# Mutations at the interface of a minibinder and a Cytophagales GIN domain

A loop tryptophan stands out in the binding site on the putative auto-transporter adhesin head GIN domain-containing protein from Cytophagales. The rest of the site is rich in serine, glycine and arginine, and its partner here is an 84-residue minibinder.

Target sequence: MKMYSKILGITLLLAIWGSTTYAQNTETRNLSSFSRVSIGISGDVELREGSESSIKIQASGVDLNEIETEVLGDKLRIRWRRGYRNWRRRTNIKIWLTYKSLSEVGVSGSADVFAKSVIRGNDLYLRISGSGNFEGKIDVKNLKTRISGSGRLDISGSTNSQMIGISGSGSVRAFDLQSNSAEVRISGSGNARLSVKDALTAKISGSGSVRYKGNPPRIISKSSGSGSVRSVN

Starting binder sequence: MPKVYKRIKISFKDVLDPSITIKAIIDIVEDEGEWYALIIQEGANEPVEILKAKTKEDVKKKVYELLKAYGDNGLTIEEEDFNN

Modelled complex:
Amino acid sequence: MKMYSKILGITLLLAIWGSTTYAQNTETRNLSSFSRVSIGISGDVELREGSESSIKIQASGVDLNEIETEVLGDKLRIRWRRGYRNWRRRTNIKIWLTYKSLSEVGVSGSADVFAKSVIRGNDLYLRISGSGNFEGKIDVKNLKTRISGSGRLDISGSTNSQMIGISGSGSVRAFDLQSNSAEVRISGSGNARLSVKDALTAKISGSGSVRYKGNPPRIISKSSGSGSVRSVN
Amino acid sequence: MPKVYKRIKISFKDVLDPSITIKAIIDIVEDEGEWYALIIQEGANEPVEILKAKTKEDVKKKVYELLKAYGDNGLTIEEEDFNN
């Protein structure tokens, strides 16, 4: 029933949401074409490939007009209206974002982002600034992942090369991501888990860890603190 | 906006690309008997991360634990206390 909300139109009152909260409101917005998205709100965000660029927003505890969706150039920004402060309030926000192609997904807040389609392409950049999360399957030539903060990236699929940067205590979980080469740099207490076939470079400054599957014949590892780089085959 | 007890301004280099400088402000606030650190990237008016603790000392400890992650990347720190 994944299309049920679209069939019911603009407003949907769900029994699950309505037992303890305000009435929920729903809106669909058509978007200009984009290939990069930055998500600066709380809530659950589903990404799905389709033939049109659009966003459906379902919310309670906040007015829909406080959630801005703006495309400038090729970048969609989903953000709180200026002056809005959401750090203390509980809101229930769900977003269904339809894209034609993606080369960048950024989370700059506390959103949980789920890719429901395989993200395909040449280059893909996944970025978390803060405590948000991303989960998805990809099929790209080059992957770059970055966490600044405490968030998590859960990635599966395949890539030729990946670069992983973690500043802070976040985690990249990519044992189910096949890759030929990988470069991992961790500053802090974060963790990276990956699979690599041909080459691994791992550099840790702090107490973080790199755990890898595979038997790459070329390994360069450097740790300047209590950190570790270990095979977990 | 809650009353800001302490403001910590930081900058550090990106771990993947040292030509990129990342700047943030960390505001330590108290509200309803709880302590928070609001981490705000430069140019934004919304926190990217919020740390919470029962005491001022504990939230400050969480901040300094976070800051240790950036020490090897050119971390600079400026602190200002507000008498509140």

All structures and binding outcomes here are predicted, and none is measured. Each variant is made from the current lead, initially the starting binder, and compared with it.

## Binder loops against the target's strands

Mutating binder aspartate 72 to glutamate leaves computed binding about the same. The loop aspartate hydrogen-bonds to target Ser205, whereas the longer glutamate only rests against it. That bond therefore seems to contribute little, and Asp72 stays.

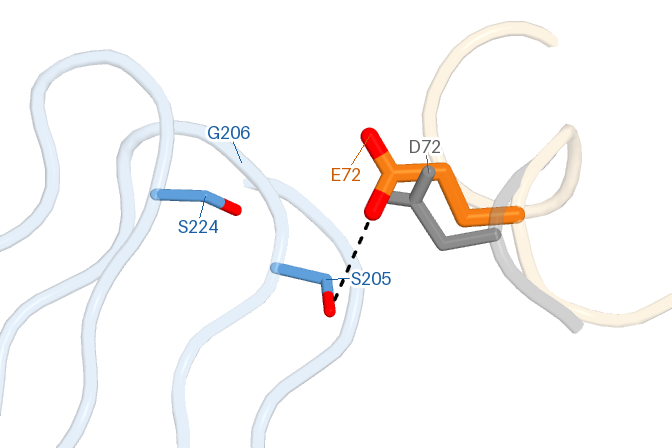
Aspartate 72 (gray) to glutamate (orange), with target Ser205, Gly206 and Ser224 in blue. Here and below, any dashes link polar atoms that lie close in one sampled model; the text goes by what most predictions agree on, which may be fewer bonds.

Changing binder leucine 16 to lysine is predicted to impair binding severely. The loop leucine lies against target Lys144, Ile164, Gly165 and Arg185, but the variant cannot be placed reliably. A charged group is plausibly a poor substitute for a hydrocarbon that covers a strand surface. Leu16 is retained.

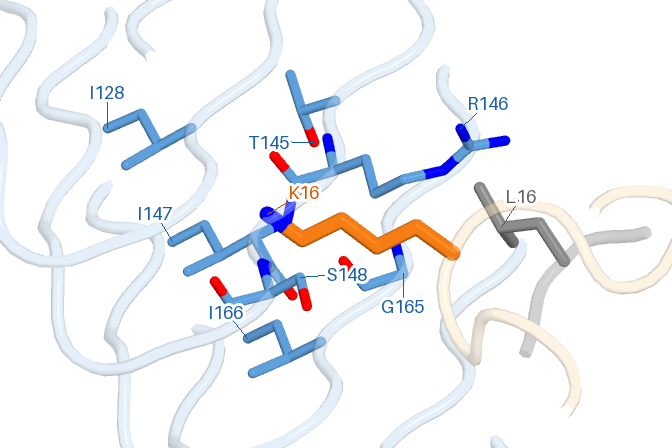
Leucine 16 to lysine, overlaid on the earlier pose, with target Arg146, Gly165 and Ile166.

With binder valine 15 mutated to isoleucine, computed binding goes up, and this variant becomes the current lead. Isoleucine keeps the loop's contacts with target Gly165 and Arg185, reaches Ile186 and adds a backbone hydrogen bond to Arg185. Its extra carbon probably fills space over the glycine, which has no side chain. The gain comes although binder Leu16 loses contact with target Arg185 and binder Asn73 loses its hydrogen bond to target Ser187.

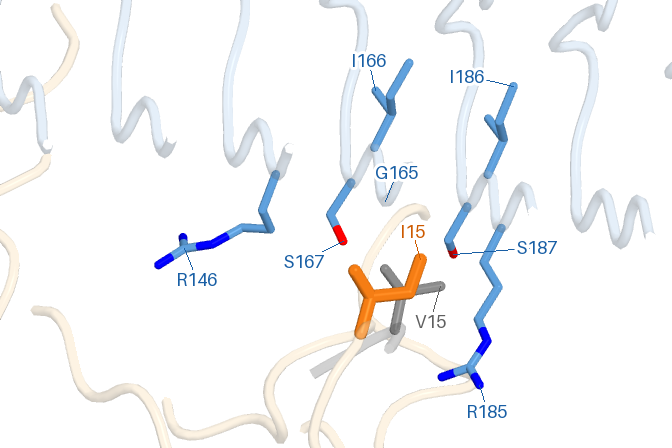
Valine 15 to isoleucine, with target Gly165, Arg185 and Ile186.

A variant combining binder aspartate 14 to isoleucine with leucine 38 to isoleucine scores below the current lead and is dropped. Loop residue 14 still touches target Arg146 but loses its salt bridge, while residue 38, on strand 3, stays against target Trp87. Binder Ile15 also loses its backbone bond to target Arg185, and new contacts with target Ser110 and Gly168 do not compensate. The missing salt bridge is a plausible cause, but neither mutation is tested alone.

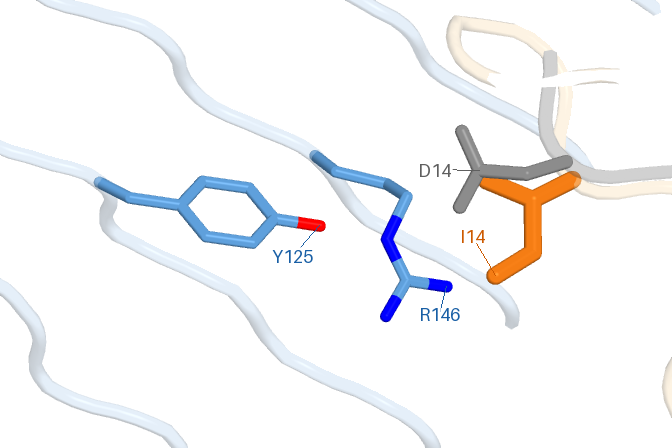
Aspartate 14 to isoleucine, with target Tyr125 and Arg146.

## The Trp87 loop and the Arg146 patch

Binder proline 2 to glutamate is expected to leave affinity essentially unchanged. Near the chain's start, proline only grazes target Trp87, whereas glutamate lies against it and forms a hydrogen bond. Binder Asn45 meanwhile loses its contacts with target Gly83 and Tyr84, which may offset the gain. The current lead stands.

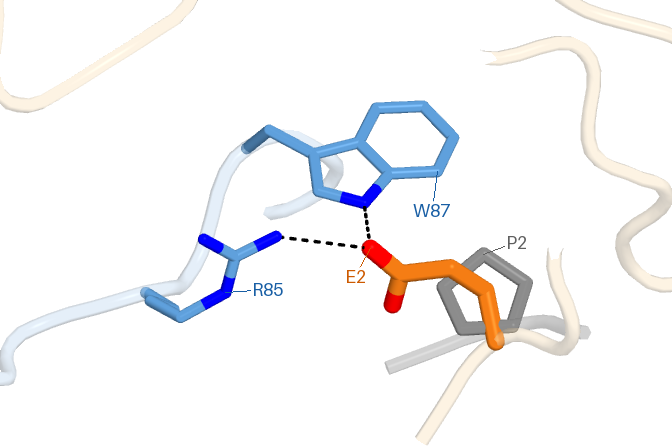
Proline 2 to glutamate, with target Arg85 and Trp87.

When binder leucine 16 to aspartate is paired with aspartate 31 to phenylalanine, computed binding goes down sharply. In the current lead, Leu16 covers target Arg146 and Gly165, and Asp31, on binder strand 2, forms a salt bridge with target Arg88. The variant has no dependable binding geometry and is discarded. The result fits an intolerance of charge at position 16, although removing the acid at 31 could also be responsible.

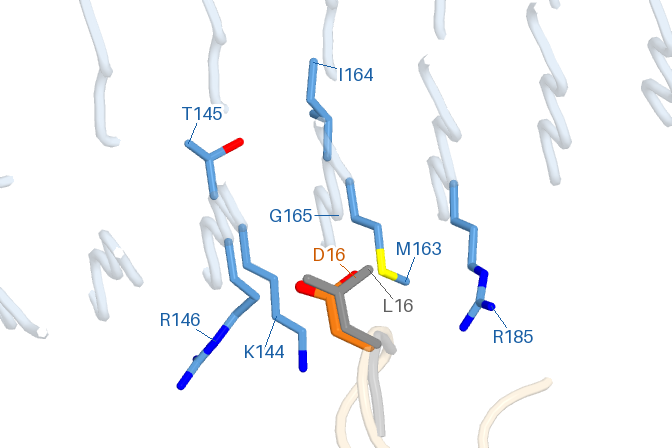
Leucine 16 to aspartate, overlaid on the earlier pose, with target Lys144, Arg146 and Gly165.

Mutating binder asparagine 45 to arginine is predicted to improve binding, and the mutation is carried forward. The loop asparagine touches target Trp80 and Gly83 and shares a backbone hydrogen bond with Tyr84. Arginine gives up the Gly83 and Tyr84 contacts, preserves a hydrogen bond to the Trp80 backbone and forms a salt bridge with target Glu68. It also lies along target Arg79 despite their like charges. The benefit may come from its longer reach, and the contacts alone do not establish a need for its charge.

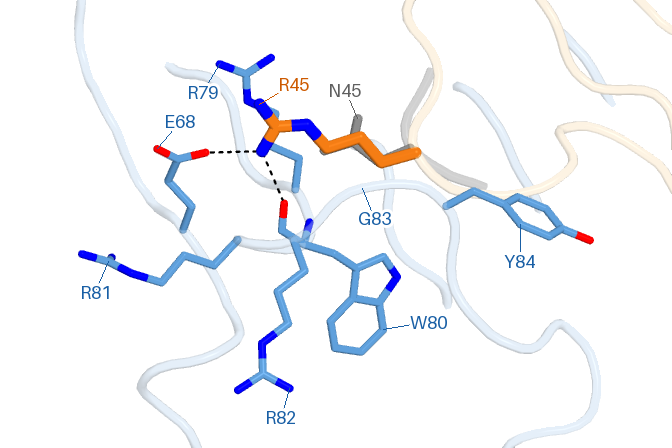
Asparagine 45 to arginine, with target Glu68, Arg79 and Trp80.

The variant with binder isoleucine 40 changed to leucine scores about level with the current lead. Isoleucine, on strand 3, touches target Tyr84, while leucine makes no persistent target contact. This interaction appears dispensable, and the mutation is not adopted.

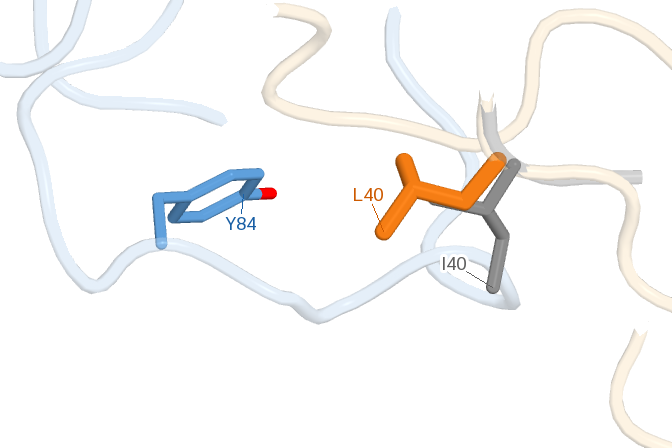
Isoleucine 40 to leucine, with target Tyr84.

Together, binder aspartate 14 to tyrosine and leucine 38 to valine are expected to reduce affinity greatly, and neither is kept. Tyrosine cannot reproduce the salt bridge to target Arg146, and valine has less reach toward target Trp87, but the predicted complex is too uncertain to show their contacts. Both variants that alter this pair fare worse, suggesting that at least one of the original residues matters.

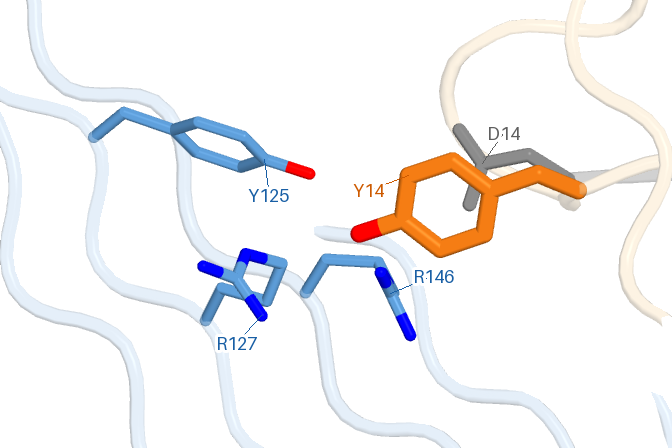
Aspartate 14 to tyrosine, overlaid on the earlier pose, with target Tyr125, Arg127 and Arg146.

## The binder's strands and helix

Changing binder valine 48 to isoleucine has little effect on computed binding. On strand 4, valine contacts target Ser108 and Gly130, and isoleucine extends this to Gly109 and Ser129. However, the backbone hydrogen bond to target Ser131 disappears, as does the bond from binder Gln41 to target Ser129. Broader packing seems to be traded for polar contacts, and Val48 remains.

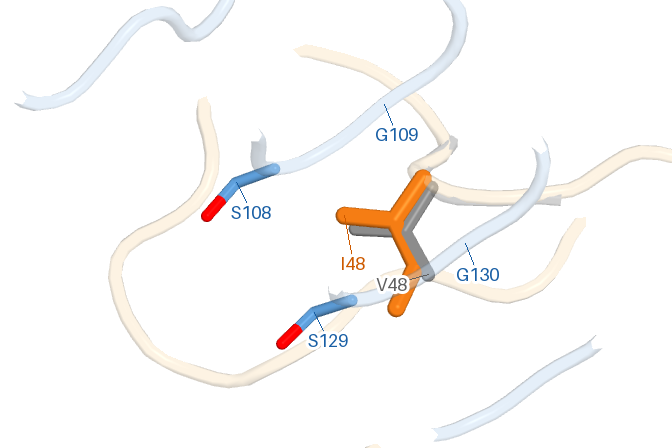
Valine 48 to isoleucine, with target Ser108, Gly109, Ser129 and Gly130.

Binder isoleucine 50 to valine, on the same strand, is predicted neither to improve nor to impair binding. Isoleucine sits against target Trp87, and the shorter valine only brushes it. Other binder residues around the indole ring may make up for this, and the current lead is unchanged.

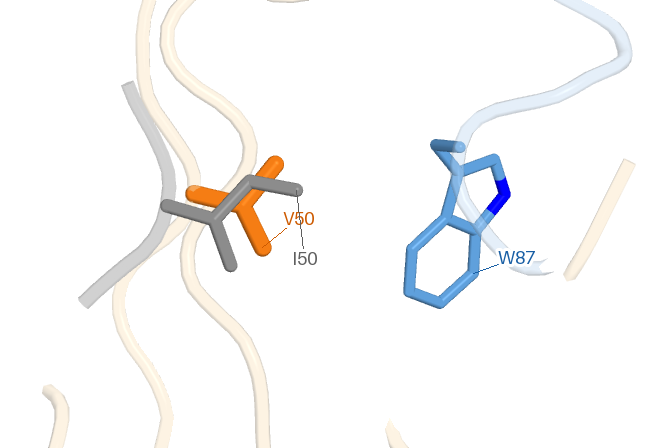
Isoleucine 50 to valine, with target Trp87.

With binder alanine 69 mutated to serine, expected affinity holds steady. This helix position keeps its backbone hydrogen bond to target Ser187, and the new hydroxyl bonds to the backbone of target Gly168. Binder Val48 also gains contact with target Ser129. The added bond may only repay the cost of removing water from the hydroxyl, and Ala69 stays.

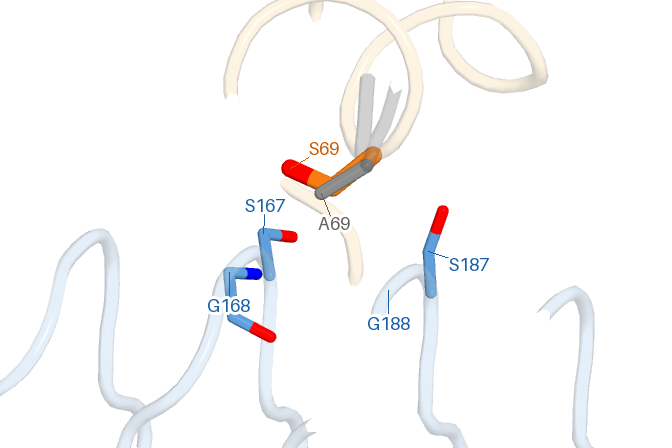
Alanine 69 to serine, with target Gly168 and Ser187.

Combining binder tyrosine 36 to glutamate with alanine 69 to serine gives a variant that scores on a par with the current lead. On strand 3, Tyr36 contacts target Trp87 and hydrogen-bonds to Arg88, and glutamate replaces these with a salt bridge to Arg88. Binder Ser69 behaves as before. Binder Glu46 gains contact with target Trp87 as Pro2 loses it, and binder Leu16 shifts from target Lys144 to Met163. Since the serine alone is neutral, the exchange at 36 appears roughly even. Neither mutation is kept.

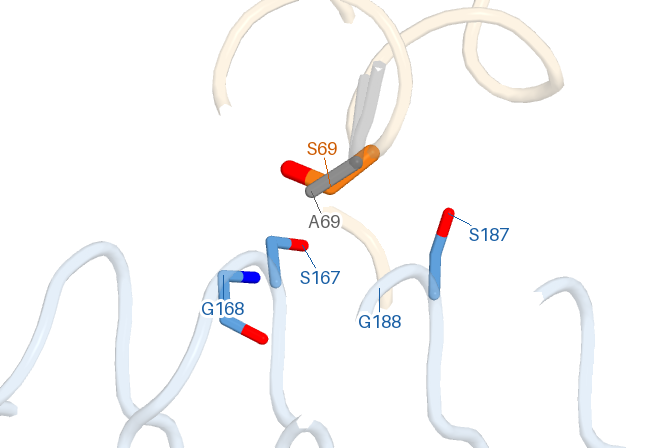
Alanine 69 to serine in the double variant, with target Ser167, Gly168 and Ser187.

## The surfaces around Ser187 and the tryptophans

Mutating binder isoleucine 15 to glutamine is predicted to impair binding strongly. Glutamine hydrogen-bonds to target Ser187 and the Ile166 backbone and still touches Arg185, but it loses the Gly165 and Ile186 contacts and the backbone bond to Arg185. Binder Tyr70 also loses its bond to target Ser148, while binder Asp14 gains packing against target Arg146. New polar bonds apparently cannot replace a close nonpolar fit here, and Ile15 is retained.

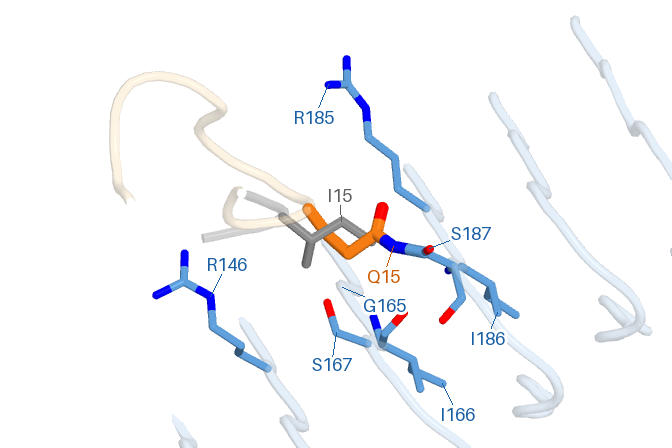
Isoleucine 15 to glutamine, with target Gly165, Ile166, Arg185 and Ser187.

Binder proline 2 to glutamate together with asparagine 73 to leucine is expected to enhance affinity, and both enter the current lead. Glu2 again adds a hydrogen bond to target Trp87. Loop residue Asn73 only skims target Ser167 and Ser187, whereas leucine settles against Ser187, and binder Tyr70 gains a bond to the target's Ser167 backbone. The earlier neutral result for Glu2 points toward the leucine, but that test used a different lead, so a joint effect remains possible.

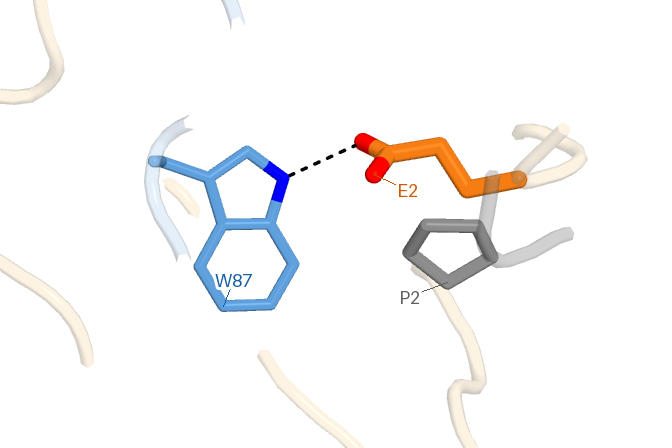
Proline 2 to glutamate, with target Trp87.

A variant carrying binder isoleucine 15 to proline and tyrosine 70 to phenylalanine scores far below the current lead and is set aside. Proline, which lacks a backbone amide hydrogen, keeps only the contact with target Gly165, and binder residues 15 and 16 both lose their backbone bonds to target Arg185. On the helix, phenylalanine still touches target Ser167 but lacks the hydroxyl that bonds to Ser148 and the Ser167 backbone. Elsewhere, binder Tyr36 loses its bond to target Arg88, and new salt bridges from binder Glu2 to target Arg85 and Arg88 do not rescue the variant. Either mutation, or both, could explain the drop.

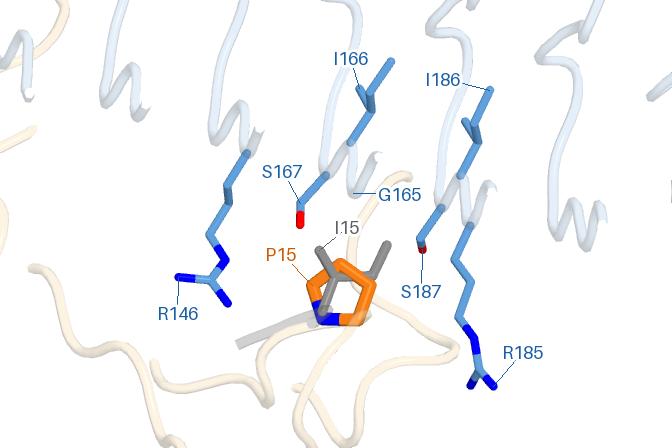
Isoleucine 15 to proline, with target Gly165, Arg185, Ile186 and Ser187.

Changing binder arginine 45 to glutamine leaves computed binding about where it is, and Arg45 stays. Glutamine loses the salt bridge to target Glu68 but avoids the like charge of Arg79. It rests against target Trp80 and Gly83 and bonds to the backbones of Trp80 and Arg82, while its own backbone pairs with that of target Arg85. Positive charge therefore seems unnecessary at this position.

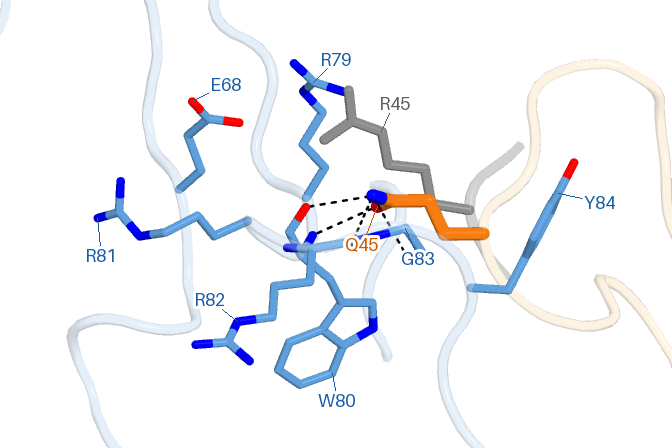
Arginine 45 to glutamine, with target Glu68, Arg79, Trp80 and Arg82.

## The whole interface

The best design carries proline 2 to glutamate, valine 15 to isoleucine, asparagine 45 to arginine and asparagine 73 to leucine. It scores far above the starting binder, and its interface is predicted with confidence.

Final binder sequence: MEKVYKRIKISFKDILDPSITIKAIIDIVEDEGEWYALIIQEGAREPVEILKAKTKEDVKKKVYELLKAYGDLGLTIEEEDFNN

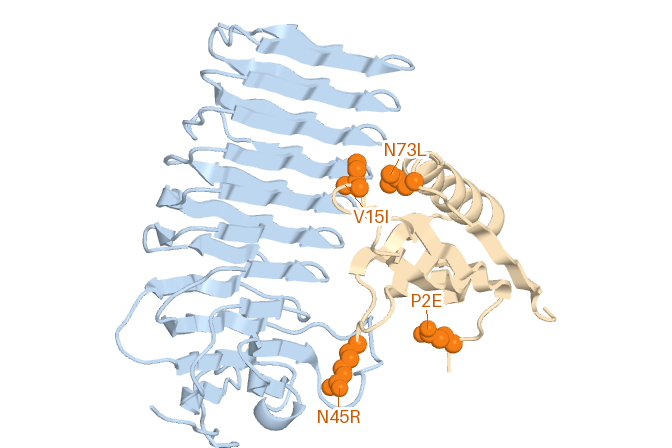
The final complex, with the target in pale blue, the binder in pale orange and the side chains that differ from the start as orange spheres.

The predictions favor a nonpolar binder loop over target Gly165, with isoleucine at 15, leucine at 16 and backbone hydrogen bonds to target Arg185. They also favor a long polar side chain at binder position 45, either arginine or glutamine, that reaches the backbone of target Trp80. Leucine at 73, against target Ser187, is favored in combination with glutamate at 2.

Evidence from paired mutations supports, less directly, keeping the binder's acids at 14 and 31 opposite target Arg146 and Arg88, its Leu38 against target Trp87, and its Tyr70 hydroxyl near target Ser148. Binder positions 36, 40, 48, 50, 69 and 72 tolerate the substitutions tried without a predicted gain. The changes to avoid are charge at 16, glutamine and probably proline at 15, and hydrogen bonds gained at the expense of that loop's nonpolar fit.